User: How can a binder grip a surface where greasy side chains lie among charges and exposed backbone? That is the problem at this site on thiamine diphosphokinase from Clostridiaceae.

The target: MKSVIVAHGYSSKDALKKEIEDADLIICSDGGAIYLMEEGYLPNVIIGDLDSINRDAYEYFVEKGVKIITYPREKDFSDTELCIDYALSLGANNICIISGIGSRIDHSLINISLLYKILKRGAYGYIATDSAYIYLCNKVLEITGNEGDVISLVPLTFKVSGINTKGLKYSLEDGTIYLGQSIGVSNEIINEKCSIEIKEGLLVVVKQNIL

The starting 76-residue minibinder: SKEEKRKEYLKYLRNGNFEEAFKLFEEMKKEKGYSEAFAQRFEKRKKEYEKKGGKDPKIAARIQRILIVFIEIDRQ

This is the structural model for those sequences.
């Protein structure tokens, strides 16, 4: 079961349209509701404290009967994390976050790290933007794309070891990447897919679309 | 009652009785507290079942799970 979560980062209209087509659940933060209204989509649930929701979007979705779940403002939990937890509680095993990257760099970094929460629950999670996809690998990750799509390997832990890749222009065989090294940046997909295996650590994998 | 209809609807879905579940859904969507968004989401899945899911057990199982989730959201 696939859930799309719409956060309040940069607008990503093309990614939203693409990822919603096969979504079973559409969940948004209160700040993300405007993106759904602008594109004519109805969420199943809006989650948040209602402080950052666009008032026209709120009234529109209330009139349409969209479920709204409010939480007290809590410094320990973001709206995106609450959306993820809700999706997981409903049995989502494939979670796509739209508008998870934006001008608030702190929120963007946290949203990337929240892919680990999804992964630890045995689910598949990624962030989609109009130009890029962001994944997290702890053992095995397969990525589909187009020949020439740029793939960058970014350690999230101090050490990522036992790295073996297939379908990349510059293959790694039992490779190691340490935090603070840039050696994994700007690889390329050879055909239509690649695979990445690691023994230890957490590896962020960014696919940049060439067009 | 609404809760009794939800339980009966879930029973039909879990047993694969989609036609009975859809008949009961038509009654449920006329009740107070159901909305355009609620009705629209169920109707989309009913149409998908009639076109594809009635012939493919894998698609039917996916639709079943989604419809269960929709009624669980409505309970909250």
């Amino acid at each position: 079961m696939k859930s799309v979560i719409v956060a309040h980062g940069y607008s990503s209209k093309d990614a939203l349209k693409k990822e919603i087509e096969d979504a079973d659940l559409i969940i948004c933060s209160d700040g993300g509701a405007i993106y759904l209204m602008e594109e004519g989509y109805l969420p199943n649930v809006i989650i948040g404290d209602l402080d950052s929701i666009n008032r026209d979007a709120y009234e529109y979705f209330v009139e349409k009967g969209v479920k709204i779940i409010t939480y007290p403002r809590e410094k320990d939990f973001s709206d995106t994390e609450l959306c993820i937890d809700y999706a997981l509680s409903l049995g989502a095993n494939n979670i796509c976050i739209i508008s998870g990257i934006g001008s608030r760099i702190d929120h963007s970094l946290i949203n990337i790290s929240l892919l680990y929460k999804i992964l630890k629950r045995g689910a598949y999670g990624y962030i989609a933007t109009d130009s890029a996809y962001i994944y997290l690998c702890n053992k095995v990750l397969e990525i589909t794309g187009n020949e020439g799509d740029v793939i960058s390997l970014v350690p999230l832990t101090f050490k990522v070891s036992g790295i073996n890749t297939k379908g990349l222009k510059y293959s790694l065989e039992d490779g190691t990447i340490y935090l603070g090294q840039s050696i994994g940046v700007s690889n390329e997909i050879i055909n239509e897919k690649c695979s990445i295996e690691i023994k230890e650590g957490l590896l962020v994998v960014v696919k940049q679309n060439i067009l | 009652s609404k809760e009794e209809k939800r339980k009966e609807y879930l029973k039909y879905l879990r047993n694969g009785n989609f036609e009975e579940a859809f008949k009961l859904f038509e009654e449920m969507k006329k009740e107070k507290g159901y909305s355009e968004a609620f009705a629209q989401r169920f109707e989309k899945r009913k149409k998908e079942y009639e076109k594809k899911g009635g012939k493919d057990p894998k698609i039917a199982a996916r639709i079943q799970r989604i419809l269960i989730v929709f009624i669980e959201i409505d309970r909250q």

Advisor: It must cover nonpolar patches while giving polar groups partners to replace water. Initially, binder helix 3 meets target Leu42 and the stretch around Lys64, while helix 4 reaches target Asp24, Lys67 and Leu90. All structures and binding effects here are computed, not measured.

User: Does E36Y+R41F do anything to binding?

Advisor: Yes, it is predicted to strengthen it. In helix 3, Tyr36 still rests against target Lys64, without glutamate's salt bridge. Phe41 trades arginine's hydrogen bond to the target Pro43 backbone for packing across Leu42, Pro43 and Asn44, and binder Asp74 gains a backbone hydrogen bond with target Lys67. Aromatic packing may repay the lost polar bonds. This mutant becomes the incumbent, the design that further substitutions build on.

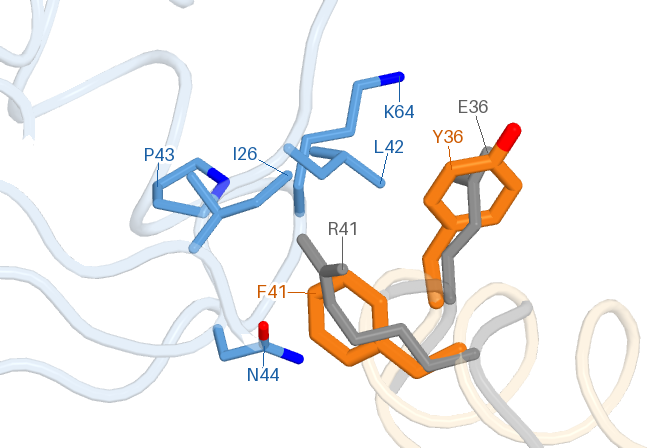
E36Y+R41F near target Leu42, Pro43, Asn44 and Lys64, with old side chains gray, new ones orange and target residues blue. These views use one predicted model apiece and draw its polar contacts as dashes; the description keeps to bonds found in a majority of the models.

User: Would skipping A37S+R45L mean missing a better binder?

Advisor: No, predicted binding declines sharply. Binder Ala37 pairs backbones with target Lys64 and touches Val66, while binder Arg45 bonds to the target Ala23 backbone and Asp24. Leucine can make neither bond, a plausible cost, though the mutant has no reliable placement. The incumbent stays.

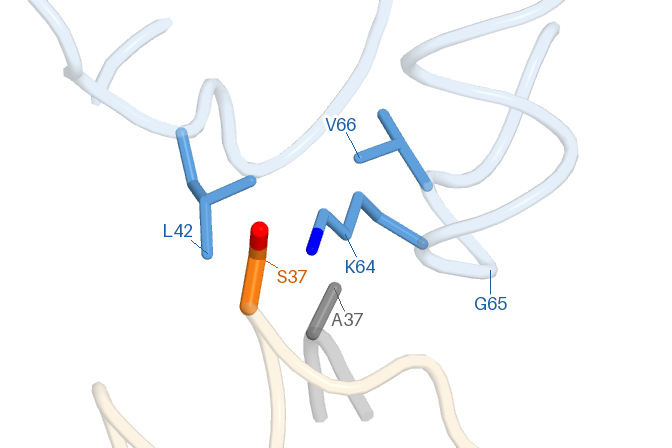
A37S laid onto the earlier pose, beside target Lys64, Gly65 and Val66.

User: What consequence does S35Y+Y36E+V69F+Q76F have?

Advisor: Modelled binding becomes much weaker. In the incumbent, loop residues Ser35 and Gln76 hydrogen-bond to target Gly65 and Tyr86, Tyr36 meets target Lys64, and Val69 sits against target Leu25 and Leu90. The new rings may crowd these spots, but their positions are uncertain. Nothing is kept.

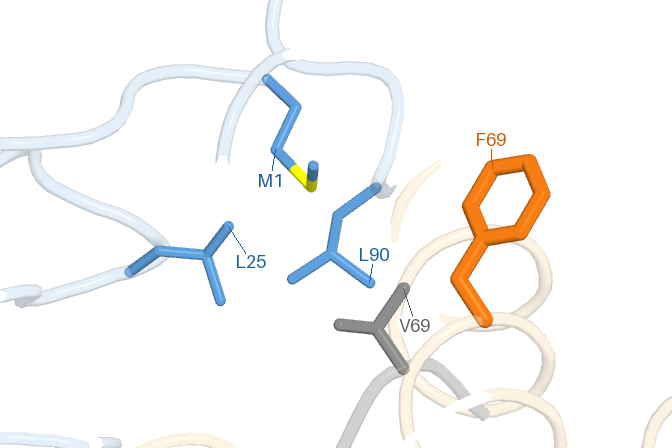
V69F beside target Met1, Leu25 and Leu90.

User: Is Y36E+A37S a gain or a loss?

Advisor: A large predicted loss, so it is discarded. Both binder positions normally contact target Lys64, and no dependable arrangement emerges. Glu36 was compatible with the starting interface, so suspicion falls on serine, whose hydroxyl may fit poorly beside target Val66. That substitution is not isolated, however.

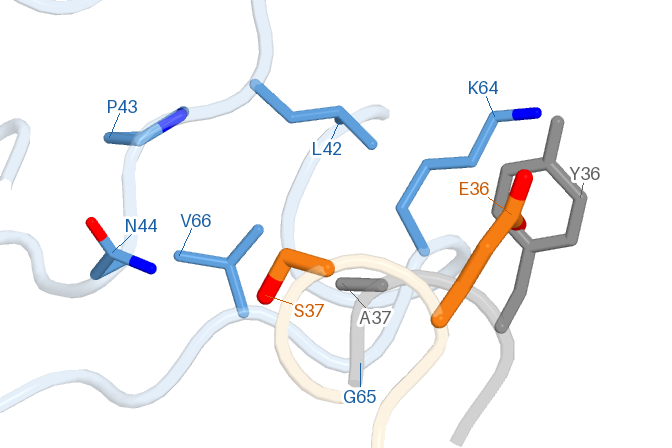
Y36E+A37S near target Leu42, Lys64, Gly65 and Val66.

User: Characterise the effect of K32E+R45K+V69A.

Advisor: Unfavourable: computed binding suffers. Binder Lys45 keeps the salt bridge to target Asp24 but loses the bond to Ala23, and binder Ala69 withdraws from target Leu25 and Leu90. Loop position 32 has no lasting contact either way. Binder Ile66 gains target Met1, while binder Gln40 leaves target Leu42. The combined losses may explain the result, and the incumbent stands.

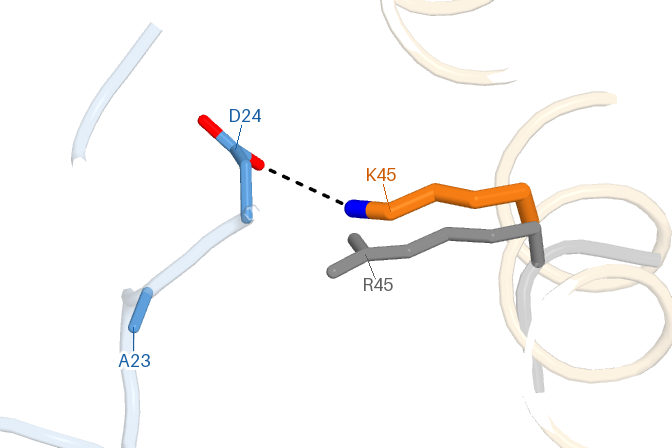
R45K beside target Ala23 and Asp24.

User: Does Q40I+R45Q change binding at all?

Advisor: Yes, it is predicted to weaken it greatly. In helix 3, Gln40 lies against target Leu42 and Arg45 engages target Ala23 and Asp24. The mutant cannot be placed with confidence. As with leucine, removing the positive charge at 45 may be costly. Neither substitution is retained.

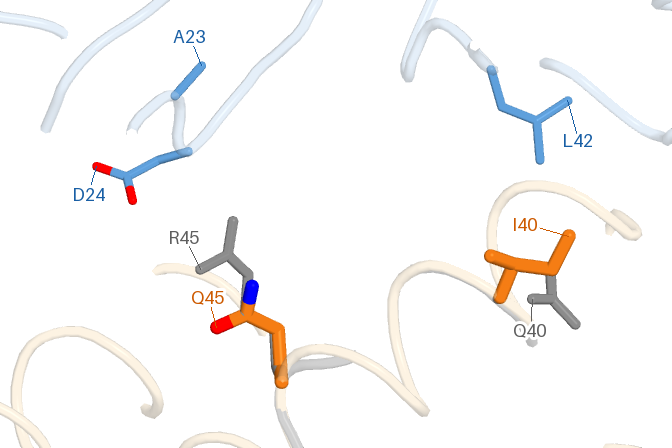
Q40I+R45Q laid onto the earlier pose, near target Ala23, Asp24 and Leu42.

User: If I leave out Q40E+I73T, do I miss an improvement?

Advisor: No, leave it out; expected binding falls steeply. Binder Gln40 touches target Leu42, and Ile73 in helix 4 covers target Lys67 and Leu90. A charge and a smaller, polar side chain probably suit that packing poorly, though there is no trustworthy pose to check.

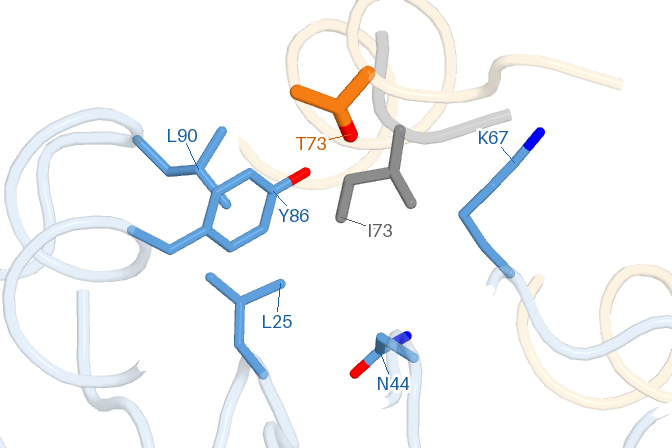
I73T laid onto the earlier pose, among target Lys67, Tyr86 and Leu90.

User: What follows from F41Q+R62K+D74E?

Advisor: Predicted binding becomes far weaker. The binder loses the ring spanning target Leu42 to Asn44, shortens its partner for target Asp24, and alters the residue bonded to target Lys67. Losing the ring may matter, but without a settled complex the causes stay entangled. The incumbent remains.

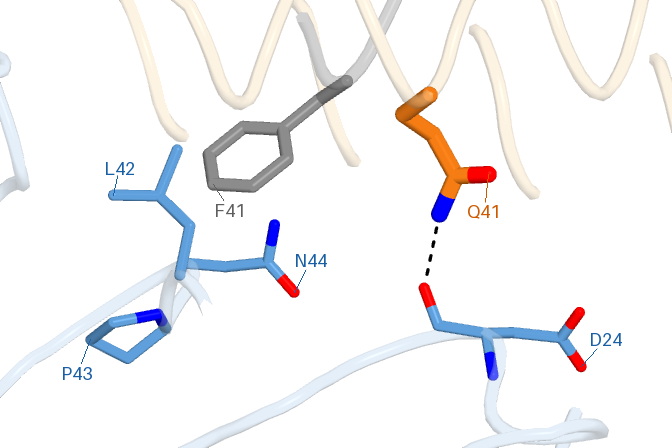
F41Q near target Leu42, Pro43 and Asn44.

User: Do you read R62K+I73L as a gain or a loss?

Advisor: A loss, by prediction. Binder Lys62 preserves the salt bridge to target Asp24, but binder Leu73 shifts from target Lys67 and Leu90 to Tyr86. Binder Ser35, Ala37 and Asp74 also lose contacts. Side-chain shape apparently matters even when charge and greasiness are conserved. Neither is adopted.

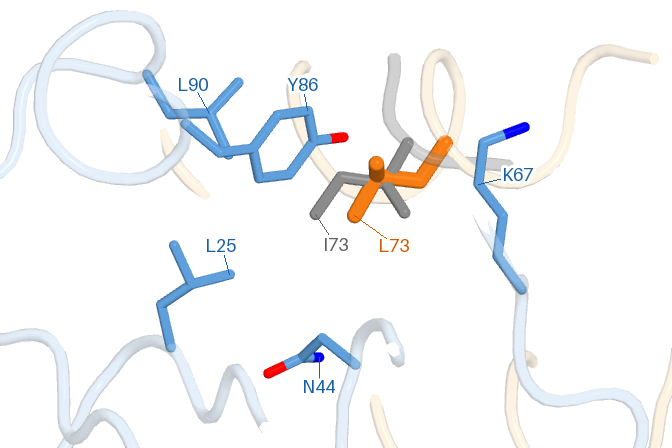
I73L among target Lys67, Tyr86 and Leu90.

User: Describe the effect of S35A+Q40R.

Advisor: Strongly unfavourable for modelled binding. Alanine removes the binder hydroxyl beside the target Gly65 backbone, and arginine puts a long, charged chain where glutamine met target Leu42. Either could hurt, and the bound geometry is unresolved. The incumbent is unchanged.

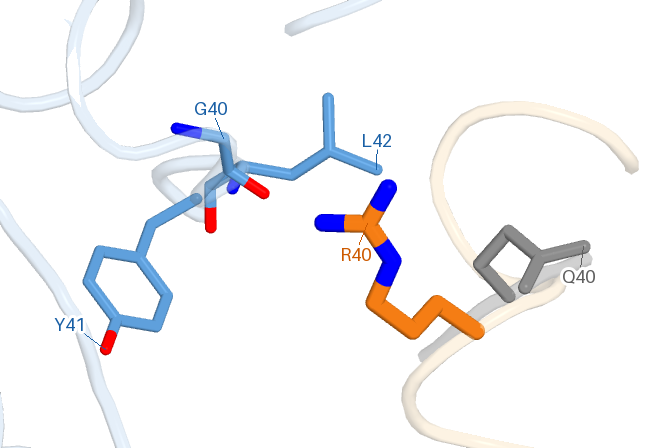
Q40R laid onto the earlier pose, beside target Gly40, Tyr41 and Leu42.

User: Does R62N+I73L affect binding?

Advisor: Yes, predicted binding weakens severely. Neutral, short asparagine cannot reproduce binder Arg62's salt bridge to target Asp24. Binder Leu73 allowed a defined complex alongside Lys62 but yields none here, which suggests that charge or reach at 62 matters. This mutant is set aside.

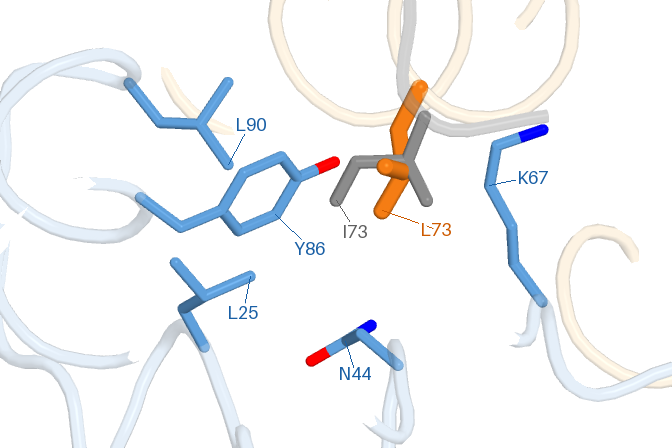
I73L near target Leu25, Asn44, Lys67, Tyr86 and Leu90.

User: Would dropping N15E+K32E+R75E mean missing a better binder?

Advisor: Yes, keep it; it is predicted to bind better. These positions, in helix 1, a loop and helix 4, make no persistent target contact before or after, so contacts do not explain the gain. The more negative overall charge might contribute. This is the new incumbent.

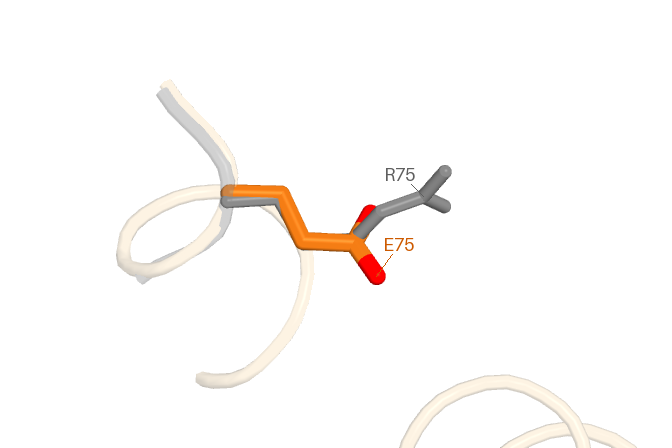
R75E, with no target residue close enough to draw.

User: What does Y36E+I66T+V69A do to binding?

Advisor: Computed binding is about unchanged. Binder Glu36 swaps packing against target Leu42 and Lys64 for a Lys64 salt bridge. In helix 4, Thr66 stays against target Asp24, and Ala69 adds target Met1 to Leu25 and Leu90. Packing gained elsewhere may offset losses such as binder Gln76's hydrogen bond to target Tyr86. The incumbent holds.

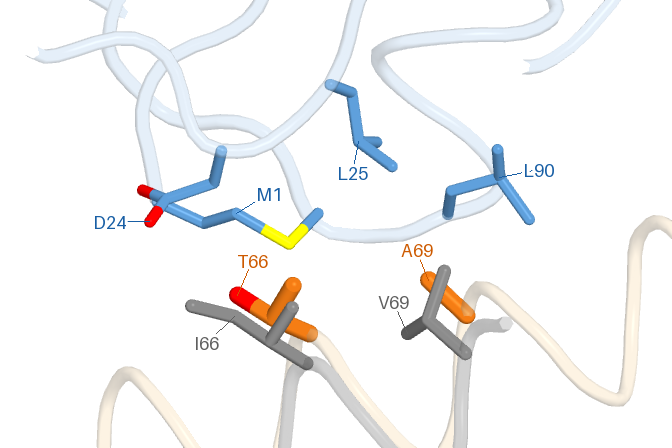
I66T+V69A near target Met1, Asp24, Leu25 and Leu90.

User: Is R45K+I66T a gain or a loss?

Advisor: A predicted gain. Binder Arg45, in this incumbent, bonds only to the target Ala23 backbone; lysine instead lies against target Asp24 and forms a salt bridge. Binder Thr66 retains isoleucine's contact with that aspartate, perhaps as a more suitably polar neighbour. Binder Arg62 and Val69 add packing, although Glu48 approaches the like-charged target Asp24 and Asp74 loses its hydrogen bond. Both substitutions carry forward.

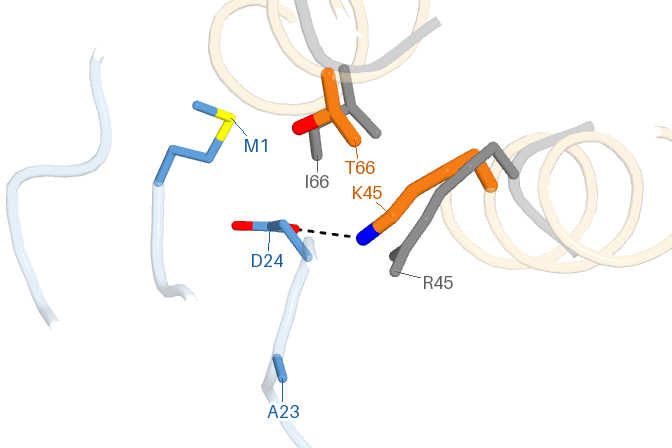
R45K+I66T beside target Met1, Ala23 and Asp24.

User: Characterise Y36E+A39L+F42Y+V69A.

Advisor: Favourable: modelled binding improves. Binder Glu36 gives up target Leu42 but restores the Lys64 salt bridge. Binder Ala69 keeps only target Leu90, while Leu39 and Tyr42 in helix 3, like their predecessors, make no stable contact. Binder Phe41 now reaches target Ile26, and binder Arg65 meets target Met1 and bonds to the Leu90 backbone. The helices may be seated better, though no single substitution earns the credit. All four join the incumbent.

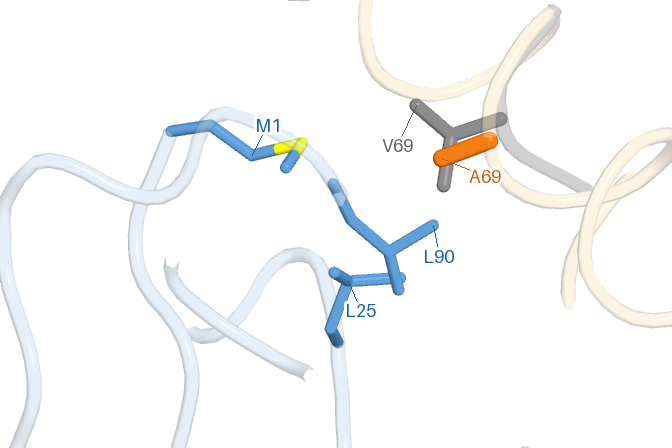
V69A beside target Met1, Leu25 and Leu90.

User: Does E36F+F41L+R65E do anything to binding?

Advisor: Yes, it is expected to weaken it greatly. Binder Phe36 touches target Lys64 without a salt bridge, and binder Leu41 retains only target Asn44. Binder Glu65 loses the bond to target Leu90 and merely grazes Met1. New contacts elsewhere, including binder Arg62 to the target Asp22 backbone, apparently cannot compensate. The incumbent stays.

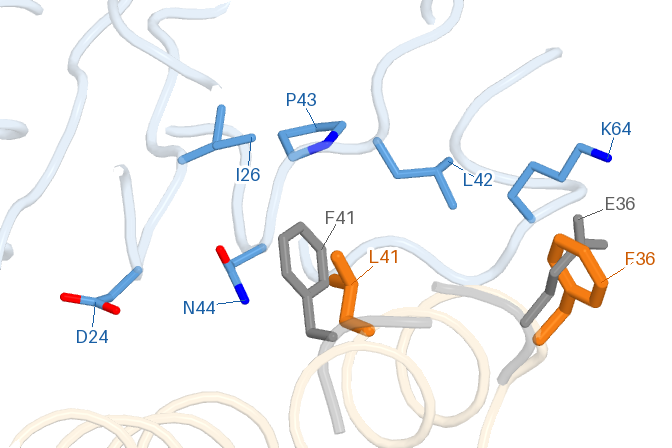
E36F+F41L near target Ile26, Leu42, Pro43, Asn44 and Lys64.

User: Which design comes out best, and what does this target want?

Advisor: The best carries N15E+K32E+A39L+R41F+F42Y+R45K+I66T+V69A+R75E. It is predicted to bind far better than the start, with a confidently modelled interface.

Its sequence: SKEEKRKEYLKYLREGNFEEAFKLFEEMKKEEGYSEAFLQFYEKKKKEYEKKGGKDPKIAARIQRTLIAFIEIDEQ

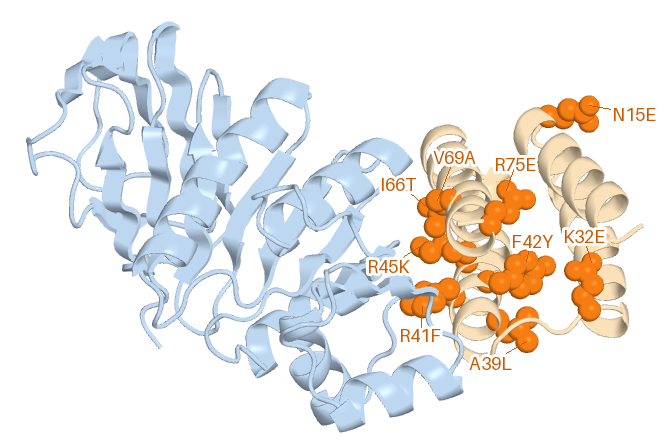
The whole final complex, with the target pale blue, the binder pale orange and side chains that differ from the start as orange spheres.

The predictions favour an aromatic Phe41 across target Ile26 and Leu42 to Asn44, and a branched, nonpolar Ile73 against target Lys67, Tyr86 and Leu90. Around target Asp24, they favour positive side chains at binder 45 and 62, with Thr66 alongside. Small Ser35 and Ala37 bond to the target backbone at Gly65 and Lys64, and Arg65 does so at target Leu90. Binder position 36 accepts glutamate or tyrosine, and 69 valine or alanine.

They argue against neutralising binder 45 or 62, removing the ring at 41, enlarging 37, placing a ring at 69, or replacing Ser35, Gln40 or Ile73, though each warning comes from combined substitutions. Context matters too: K32E, R45K and V69A lower predicted binding together in an earlier background, yet all belong to the design the predictions favour most.